Editing a minibinder against a Devosia STAS domain protein

The target is a STAS domain-containing protein from an unclassified Devosia, possibly just one domain of it: MTGASPFTFVLSGDVTVKSAQAVSTALREALDAHPIVQVDTQTVAAADVTTVQTLLAGLAKAQAEGRTLSMLAPLGQPLRNVLAAGSFMEPAPGAGFWNTQTLQTSGTSAA

The starting design is an 84-residue minibinder: SNDEFIDAVAKVVAKAYGVNEEDVREELKKVGLTRKNPLEVLRDIAYIPVVAIAKDNFGVEMPKETALEIALRTGKVFLKEALN

This is the structural model for those sequences.
């Protein structure tokens, strides 16, 4: 199951500081259980900078453990608004994380 | 002034996080705002939570360079809210 298809981690509703601990716990559990996790934010109704911070911390965990965390395109509008406000999509560590089209293992990079 | 900056930051953070403005103000005072310029303050209110979230929730040590970049961009969100 794990090597052939990614697990889709769906965020929906209010994904802000009020839910940040619950989101962190669920994301950690998904990353612990699956080698490839994709985050779907299409049904997110509210986001703030804690949403971004939580996802980037999860990315750091995934990278440290040899797992894959990616964002499923298109990003939900509330999340996109926060990313734009902080210029998170501009060149910086992790910038490609937000603008990825699923990091398919096309294997074209000499990784 | 520092007081005006602190007030603006606490207001924006409280609105963004849905928390009590006085609580944010209290945290800002713990950062040592009386000894820091506004840019260092902005860095610290974003930097410290980022490292704590990574360590406490995900068990990872966030590299300093990455945490500083996240903090700068987090602060940009707060400034944009304060200017609105």

The site is mostly helical, and the binder meets it mainly with helices 3 and 4. On helix 3, binder F58 nestles among target S24, L27, R28, A57, G58 and K61. Along helix 4, binder I70 lies against target L56, T74 hydrogen-bonds to target Q53, and R73 reaches the backbone of the target loop running from S87 to P91.

All structures here are computed, as is every verdict on whether an edit helps, harms or leaves binding alone; nothing is measured. Each design is built on and compared with the best one so far, which I call the template.

Design 1. I53→R/N57→K, both on helix 3, is predicted to be beneficial. Binder I53 rests against target A57, whereas the arginine hydrogen-bonds to target Q53 and lies along T54. At binder position 57, lysine trades a hydrogen bond to target S24 for one to Q21, still touches S24, and adds a backbone hydrogen bond with target R28. Long side chains with polar tips seem to suit this polar stretch, even though binder Y17 loses contact with target T50. Both edits enter the template.

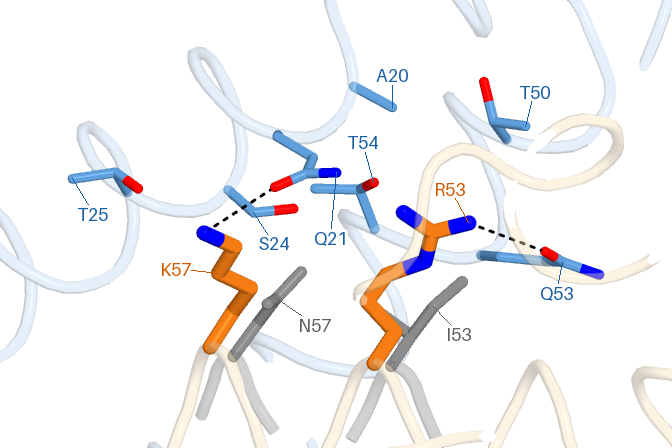
I53→R/N57→K beside target Q21, S24, Q53 and T54, with old side chains gray, new ones orange and target residues blue. Dashes in these pictures mark polar contacts in a single prediction; the text goes by what most predictions agree on, which may be fewer bonds.

Design 2. N20→S/I70→M is predicted to be strongly deleterious. The binder can no longer be placed reliably, so there are no new contacts to read. In the template, loop residue N20 only grazes target Q21, while I70 sits against target L56. Replacing that branched side chain with flexible methionine is the likelier cause, though the pair leaves this open.

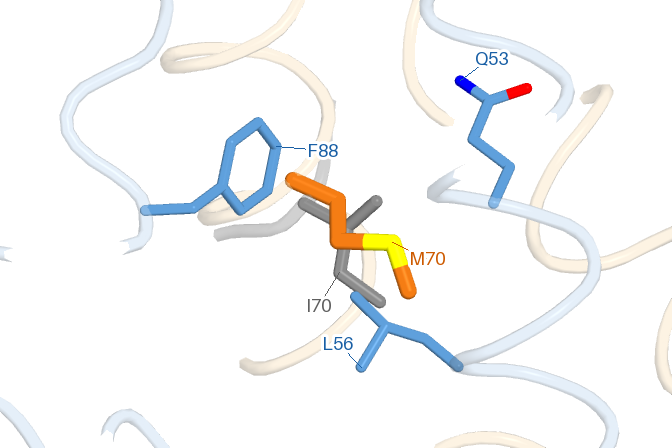
I70→M with target Q53, L56 and F88.

Design 3. For F58→K/I70→R, the prediction is strongly deleterious, and no trustworthy complex emerges. Binder F58 occupies a pocket lined by target L27, T54, A57, G58 and their neighbours, and binder I70 covers target L56. Both edits put a charge where a hydrophobic side chain was sheltered, which probably carries a steep cost in shedding water. The template is unchanged.

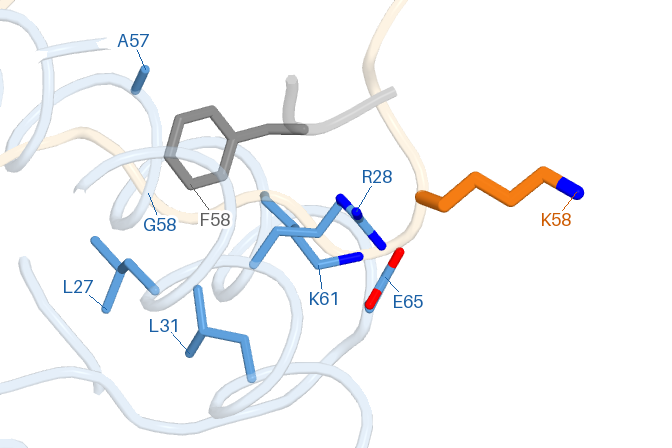
F58→K laid onto the template's pose, among target L27, R28, A57, G58 and K61.

Design 4. A16→V/V77→K comes out as deleterious in the prediction. On helix 1, binder position 16 merely brushes target V17 and T50 with either residue. On helix 4, V77 contacts target V49 and A85, but lysine finds no lasting partner, and nearby binder K76, F78 and K80 lose their contacts too. A long, charged side chain appears to loosen this end of the helix from a small nonpolar patch, despite new contacts with target F88 and P93 further along.

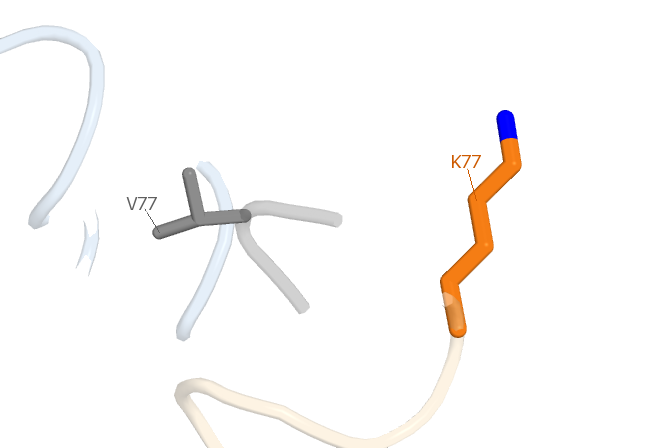
V77→K with the old binder laid onto the new pose and no target residue near enough to draw.

Design 5. F58→Y/T74→S is predicted to be strongly deleterious, leaving the binding mode unresolved. Tyrosine adds a hydroxyl to the ring that sits by target L27 and G58, where there may be neither room nor a partner for it. Serine removes a methyl from binder T74, which touches target V49 and bonds to Q53. Either edit could be responsible on this evidence.

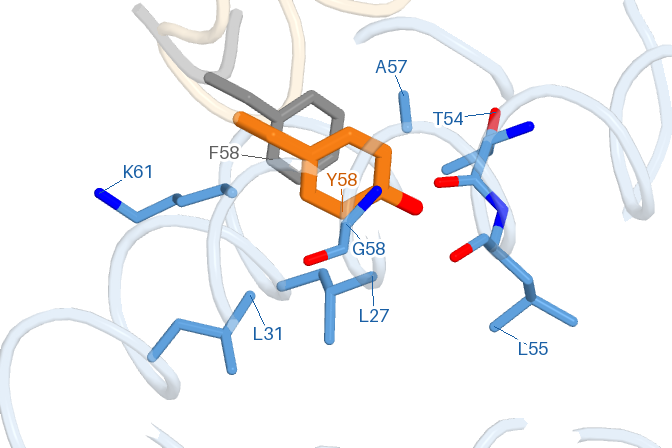
F58→Y superimposed on the template's pose, with target L27, L31, T54, L55 and G58.

Design 6. With V50→P/R73→A, the predicted effect is strongly deleterious, and the binder has no dependable placement. Binder V50 has only a glancing contact with target Q53, but proline could distort helix 3. Alanine, meanwhile, cannot supply the hydrogen bonds that binder R73 makes to the backbone of target S87 and P91, or match its reach to G86, F88 and A92.

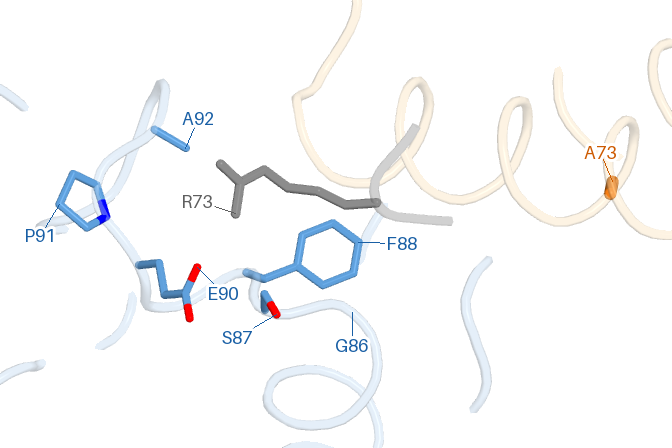
R73→A laid onto the template's pose, beside target G86, S87, F88, E90, P91 and A92.

Design 7. G18→D/R73→Y is expected to be strongly deleterious. Again the complex is too uncertain to interpret. Binder G18 lies in a loop at the fringe of target V17, A20 and Q21, and aspartate might strain that turn. Tyrosine is large, but its rigid ring is probably a poor substitute for an arginine donating hydrogen bonds to the target's backbone.

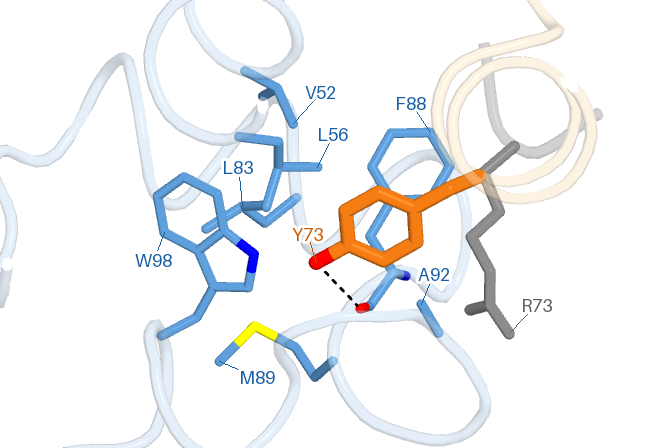
R73→Y with target V52, L56, L83, F88, M89 and W98.

Design 8. G18→M/R73→K is predicted to be deleterious. The complex stays defined, and the methionine gains a contact with target V17. Lysine keeps the positive charge and lies against target S87 and F88, yet the arginine's backbone hydrogen bonds are gone. That suggests the target loop needs the guanidinium group, with its spread of donors, and that charge alone falls short. Design 1 remains the template.

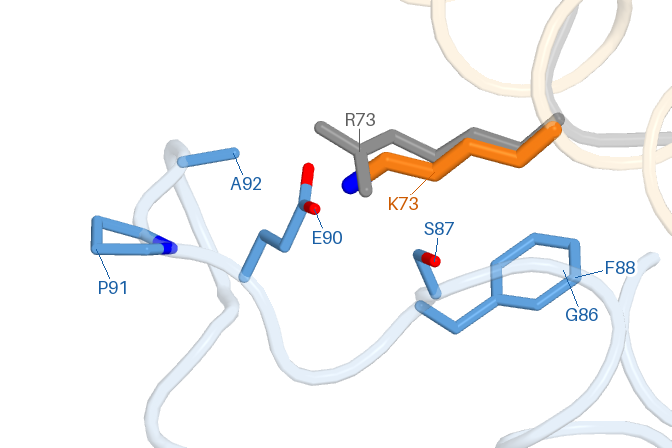
R73→K next to target G86, S87, F88, E90 and P91.

Design 9. The computed effect of K57→R/F58→Y is strongly deleterious, with no reliable docking. Binder K57 engages target Q21, S24 and R28, and arginine would ordinarily be a mild replacement. Since F58→Y also appears in design 5 with the same result, suspicion falls on the hydroxyl in the pocket, although that edit is not tested alone.

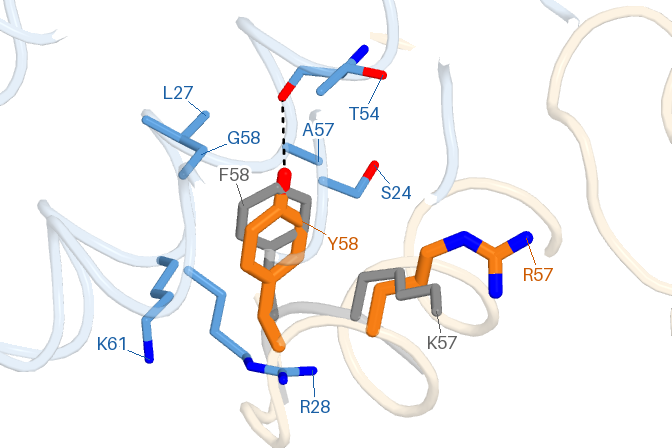
K57→R/F58→Y among target S24, L27, R28, A57 and K61.

Design 10. N20→D/L72→K is predicted to be beneficial. Binder position 20 still only skims target Q21, and position 72 on helix 4 has no persistent target contact before or after. The gains appear elsewhere: binder R53 adds a hydrogen bond to target T54 and a contact with A57, and binder R73 bonds to the backbone of target E90. The effect looks indirect, perhaps a small change in seating. This becomes the template.

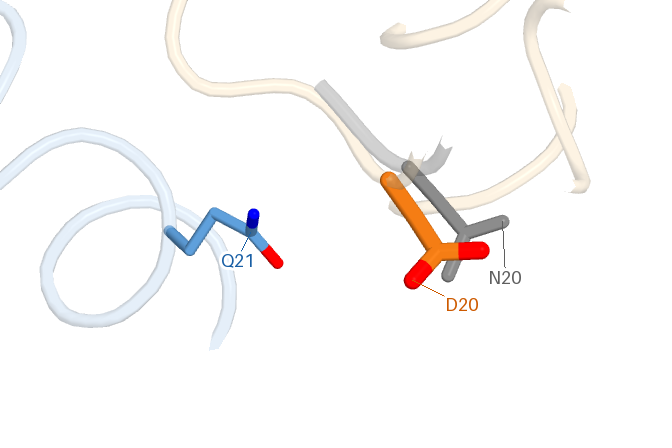
N20→D near target Q21.

Design 11. D20→E/K76→D gives a strongly deleterious prediction. Binder position 20 stays marginal, but where K76 rests on target G86, the shorter aspartate hardly reaches A85 or G86. Binder R73 also loses its bond to target E90, and R53 its contact with target A57. An acid at position 76 may be unwelcome near a target loop that carries a glutamate of its own.

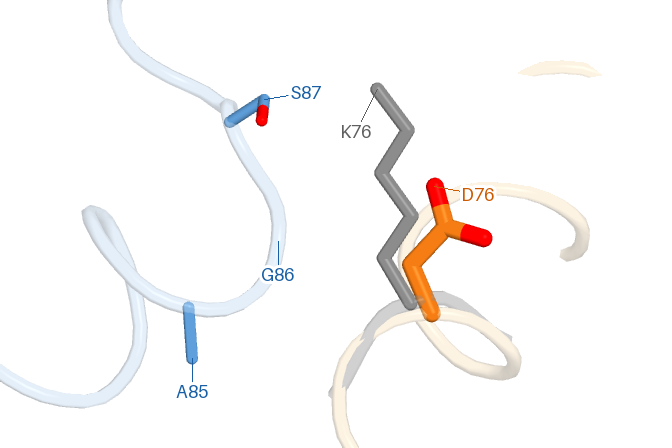
K76→D beside target A85, G86 and S87.

Design 12. K36→E/T74→S is predicted to be deleterious. Binder loop position 36 has no stable target contact in either form, and serine keeps threonine's contact with target V49 and hydrogen bond to Q53. Binder R53 slips off target A57, but otherwise the contacts explain little. The complex does survive T74→S here, which points further toward F58→Y as the main trouble in design 5.

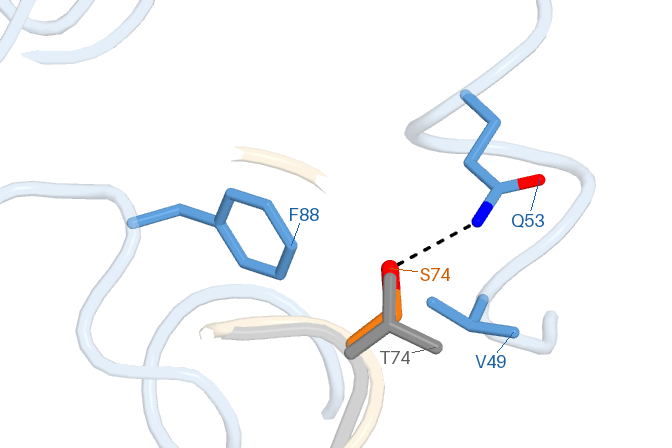
T74→S with target V49, Q53 and F88.

Design 13. V19→I/A46→N is predicted to be strongly beneficial. Neither new residue, I19 in a loop or N46 on helix 3, keeps up any contact with the target, and the old V19 only grazed target Q21. Binder Y17 switches from leaning on target Q53 to hydrogen-bonding with it, while R53 gives up its bond to target T54 and its contact with A57. These shifts do not account for so large a gain, which might arise within the binder's own fold. Both edits are carried into the template.

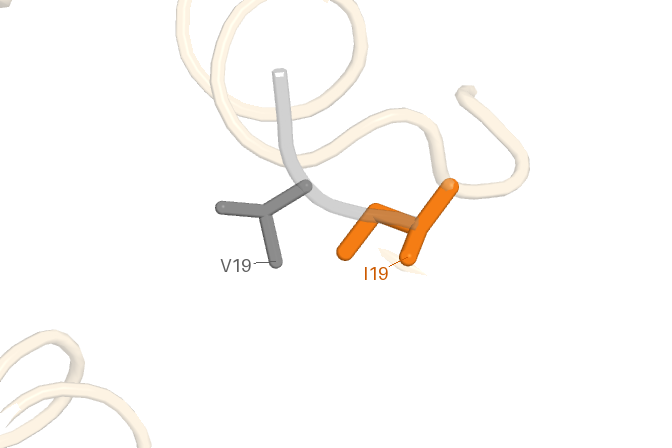
V19→I with the old binder laid onto the new pose and no target residue within drawing range.

Design 14. For K57→H/F78→K, the modelled result is strongly deleterious. Histidine preserves lysine's contact with target S24 and the backbone bond with R28, and it also touches Q21. On helix 4, however, F78 lies against target V49, which lysine scarcely reaches. Binder Y17 loses its hydrogen bond to target Q53, and V50 its contact there. Lost hydrophobic cover over target V49 is the more plausible explanation.

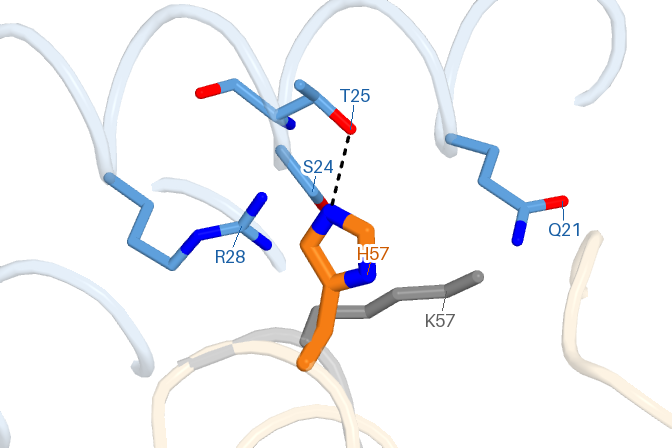
K57→H beside target Q21, S24, T25 and R28.

Design 15. R53→N/K76→I is predicted to be deleterious. Binder R53 stretches across target T50, Q53 and T54 and hydrogen-bonds to Q53, whereas asparagine makes only faint contacts, presumably because it is too short. Isoleucine at binder position 76 retains the contact with target G86, though binder R73 loses a bond to the backbone of target F88.

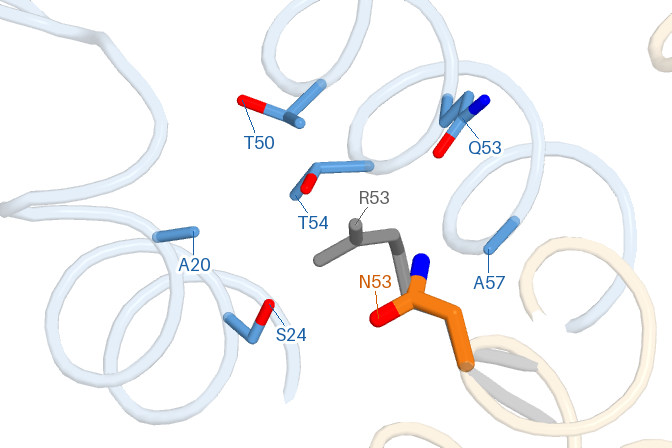
R53→N with target S24, T50, Q53, T54 and A57.

Design 16. A16→Y/K80→M is predicted to be roughly neutral. Tyrosine settles against target V17, D48, V49 and T50, which alanine only approached, but methionine largely gives up lysine's contact with target A85. Elsewhere, hydrogen bonds to target T54 and P91 appear while the one from binder Y17 to target Q53 disappears. Gains and losses seem to cancel, and the template stays as it is.

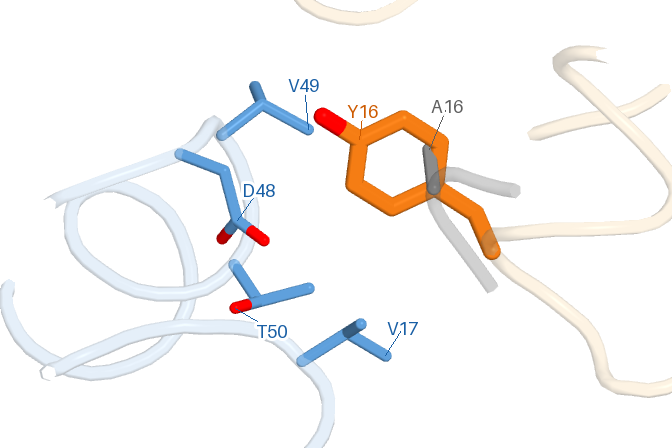
A16→Y next to target V17, D48, V49 and T50.

Design 17. F58→M/I70→M is predicted to be strongly deleterious, and no credible arrangement of the complex remains. Both edits keep hydrophobic character, at the pocket around target G58 and at the patch formed by target L56 and A111. Shape therefore probably matters too: a flexible chain may not stand in for a flat ring or a branched side chain. I70→M also occurs in design 2, so F58→M cannot be blamed separately.

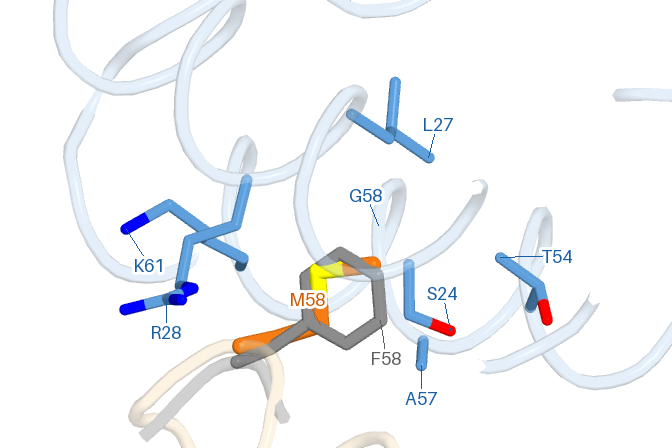
F58→M among target S24, L27, R28, T54, G58 and K61.

The best overall is design 13, which carries V19→I/N20→D/A46→N/I53→R/N57→K/L72→K. It has a confidently modelled interface and is predicted to bind far better than the starting design.

Its sequence is: SNDEFIDAVAKVVAKAYGIDEEDVREELKKVGLTRKNPLEVLRDINYIPVVARAKDKFGVEMPKETALEIAKRTGKVFLKEALN

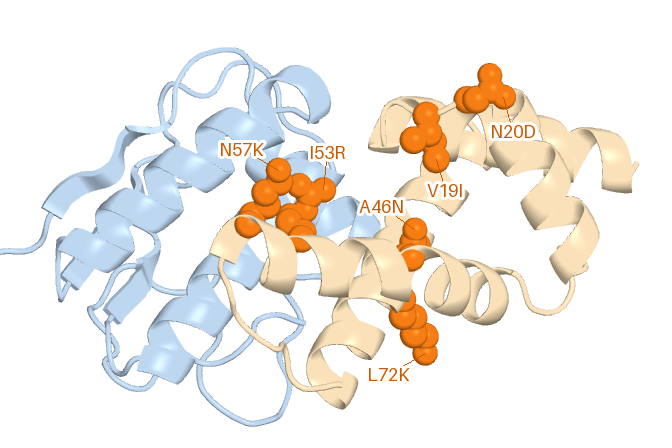
The whole final complex, with the target pale blue, the binder pale orange and side chains that differ from the start as orange spheres.

For this target, the predictions favor closely fitted hydrophobic anchors: binder F58 in the pocket by target L27, A57 and G58, I70 on target L56, and V77 and F78 on target A85 and V49. They also favor arginine at binder position 73 to bond with the target's loop backbone, and long, polar-tipped residues at positions 53 and 57. Target Q53 is a hydrogen-bonding hub, served by binder Y17, R53 and T74.

The predictions disfavor charges at the hydrophobic anchors, an acid at binder position 76 and a short side chain at 53. Every design that replaces binder F58, I70 or R73 fares worse, even with a conservative substitute, although edits always come in pairs and individual blame is inferred. Extra contact area does not guarantee a predicted gain, while edits at or beyond the rim of the interface, as with V19→I/A46→N and N20→D/L72→K, can deliver one.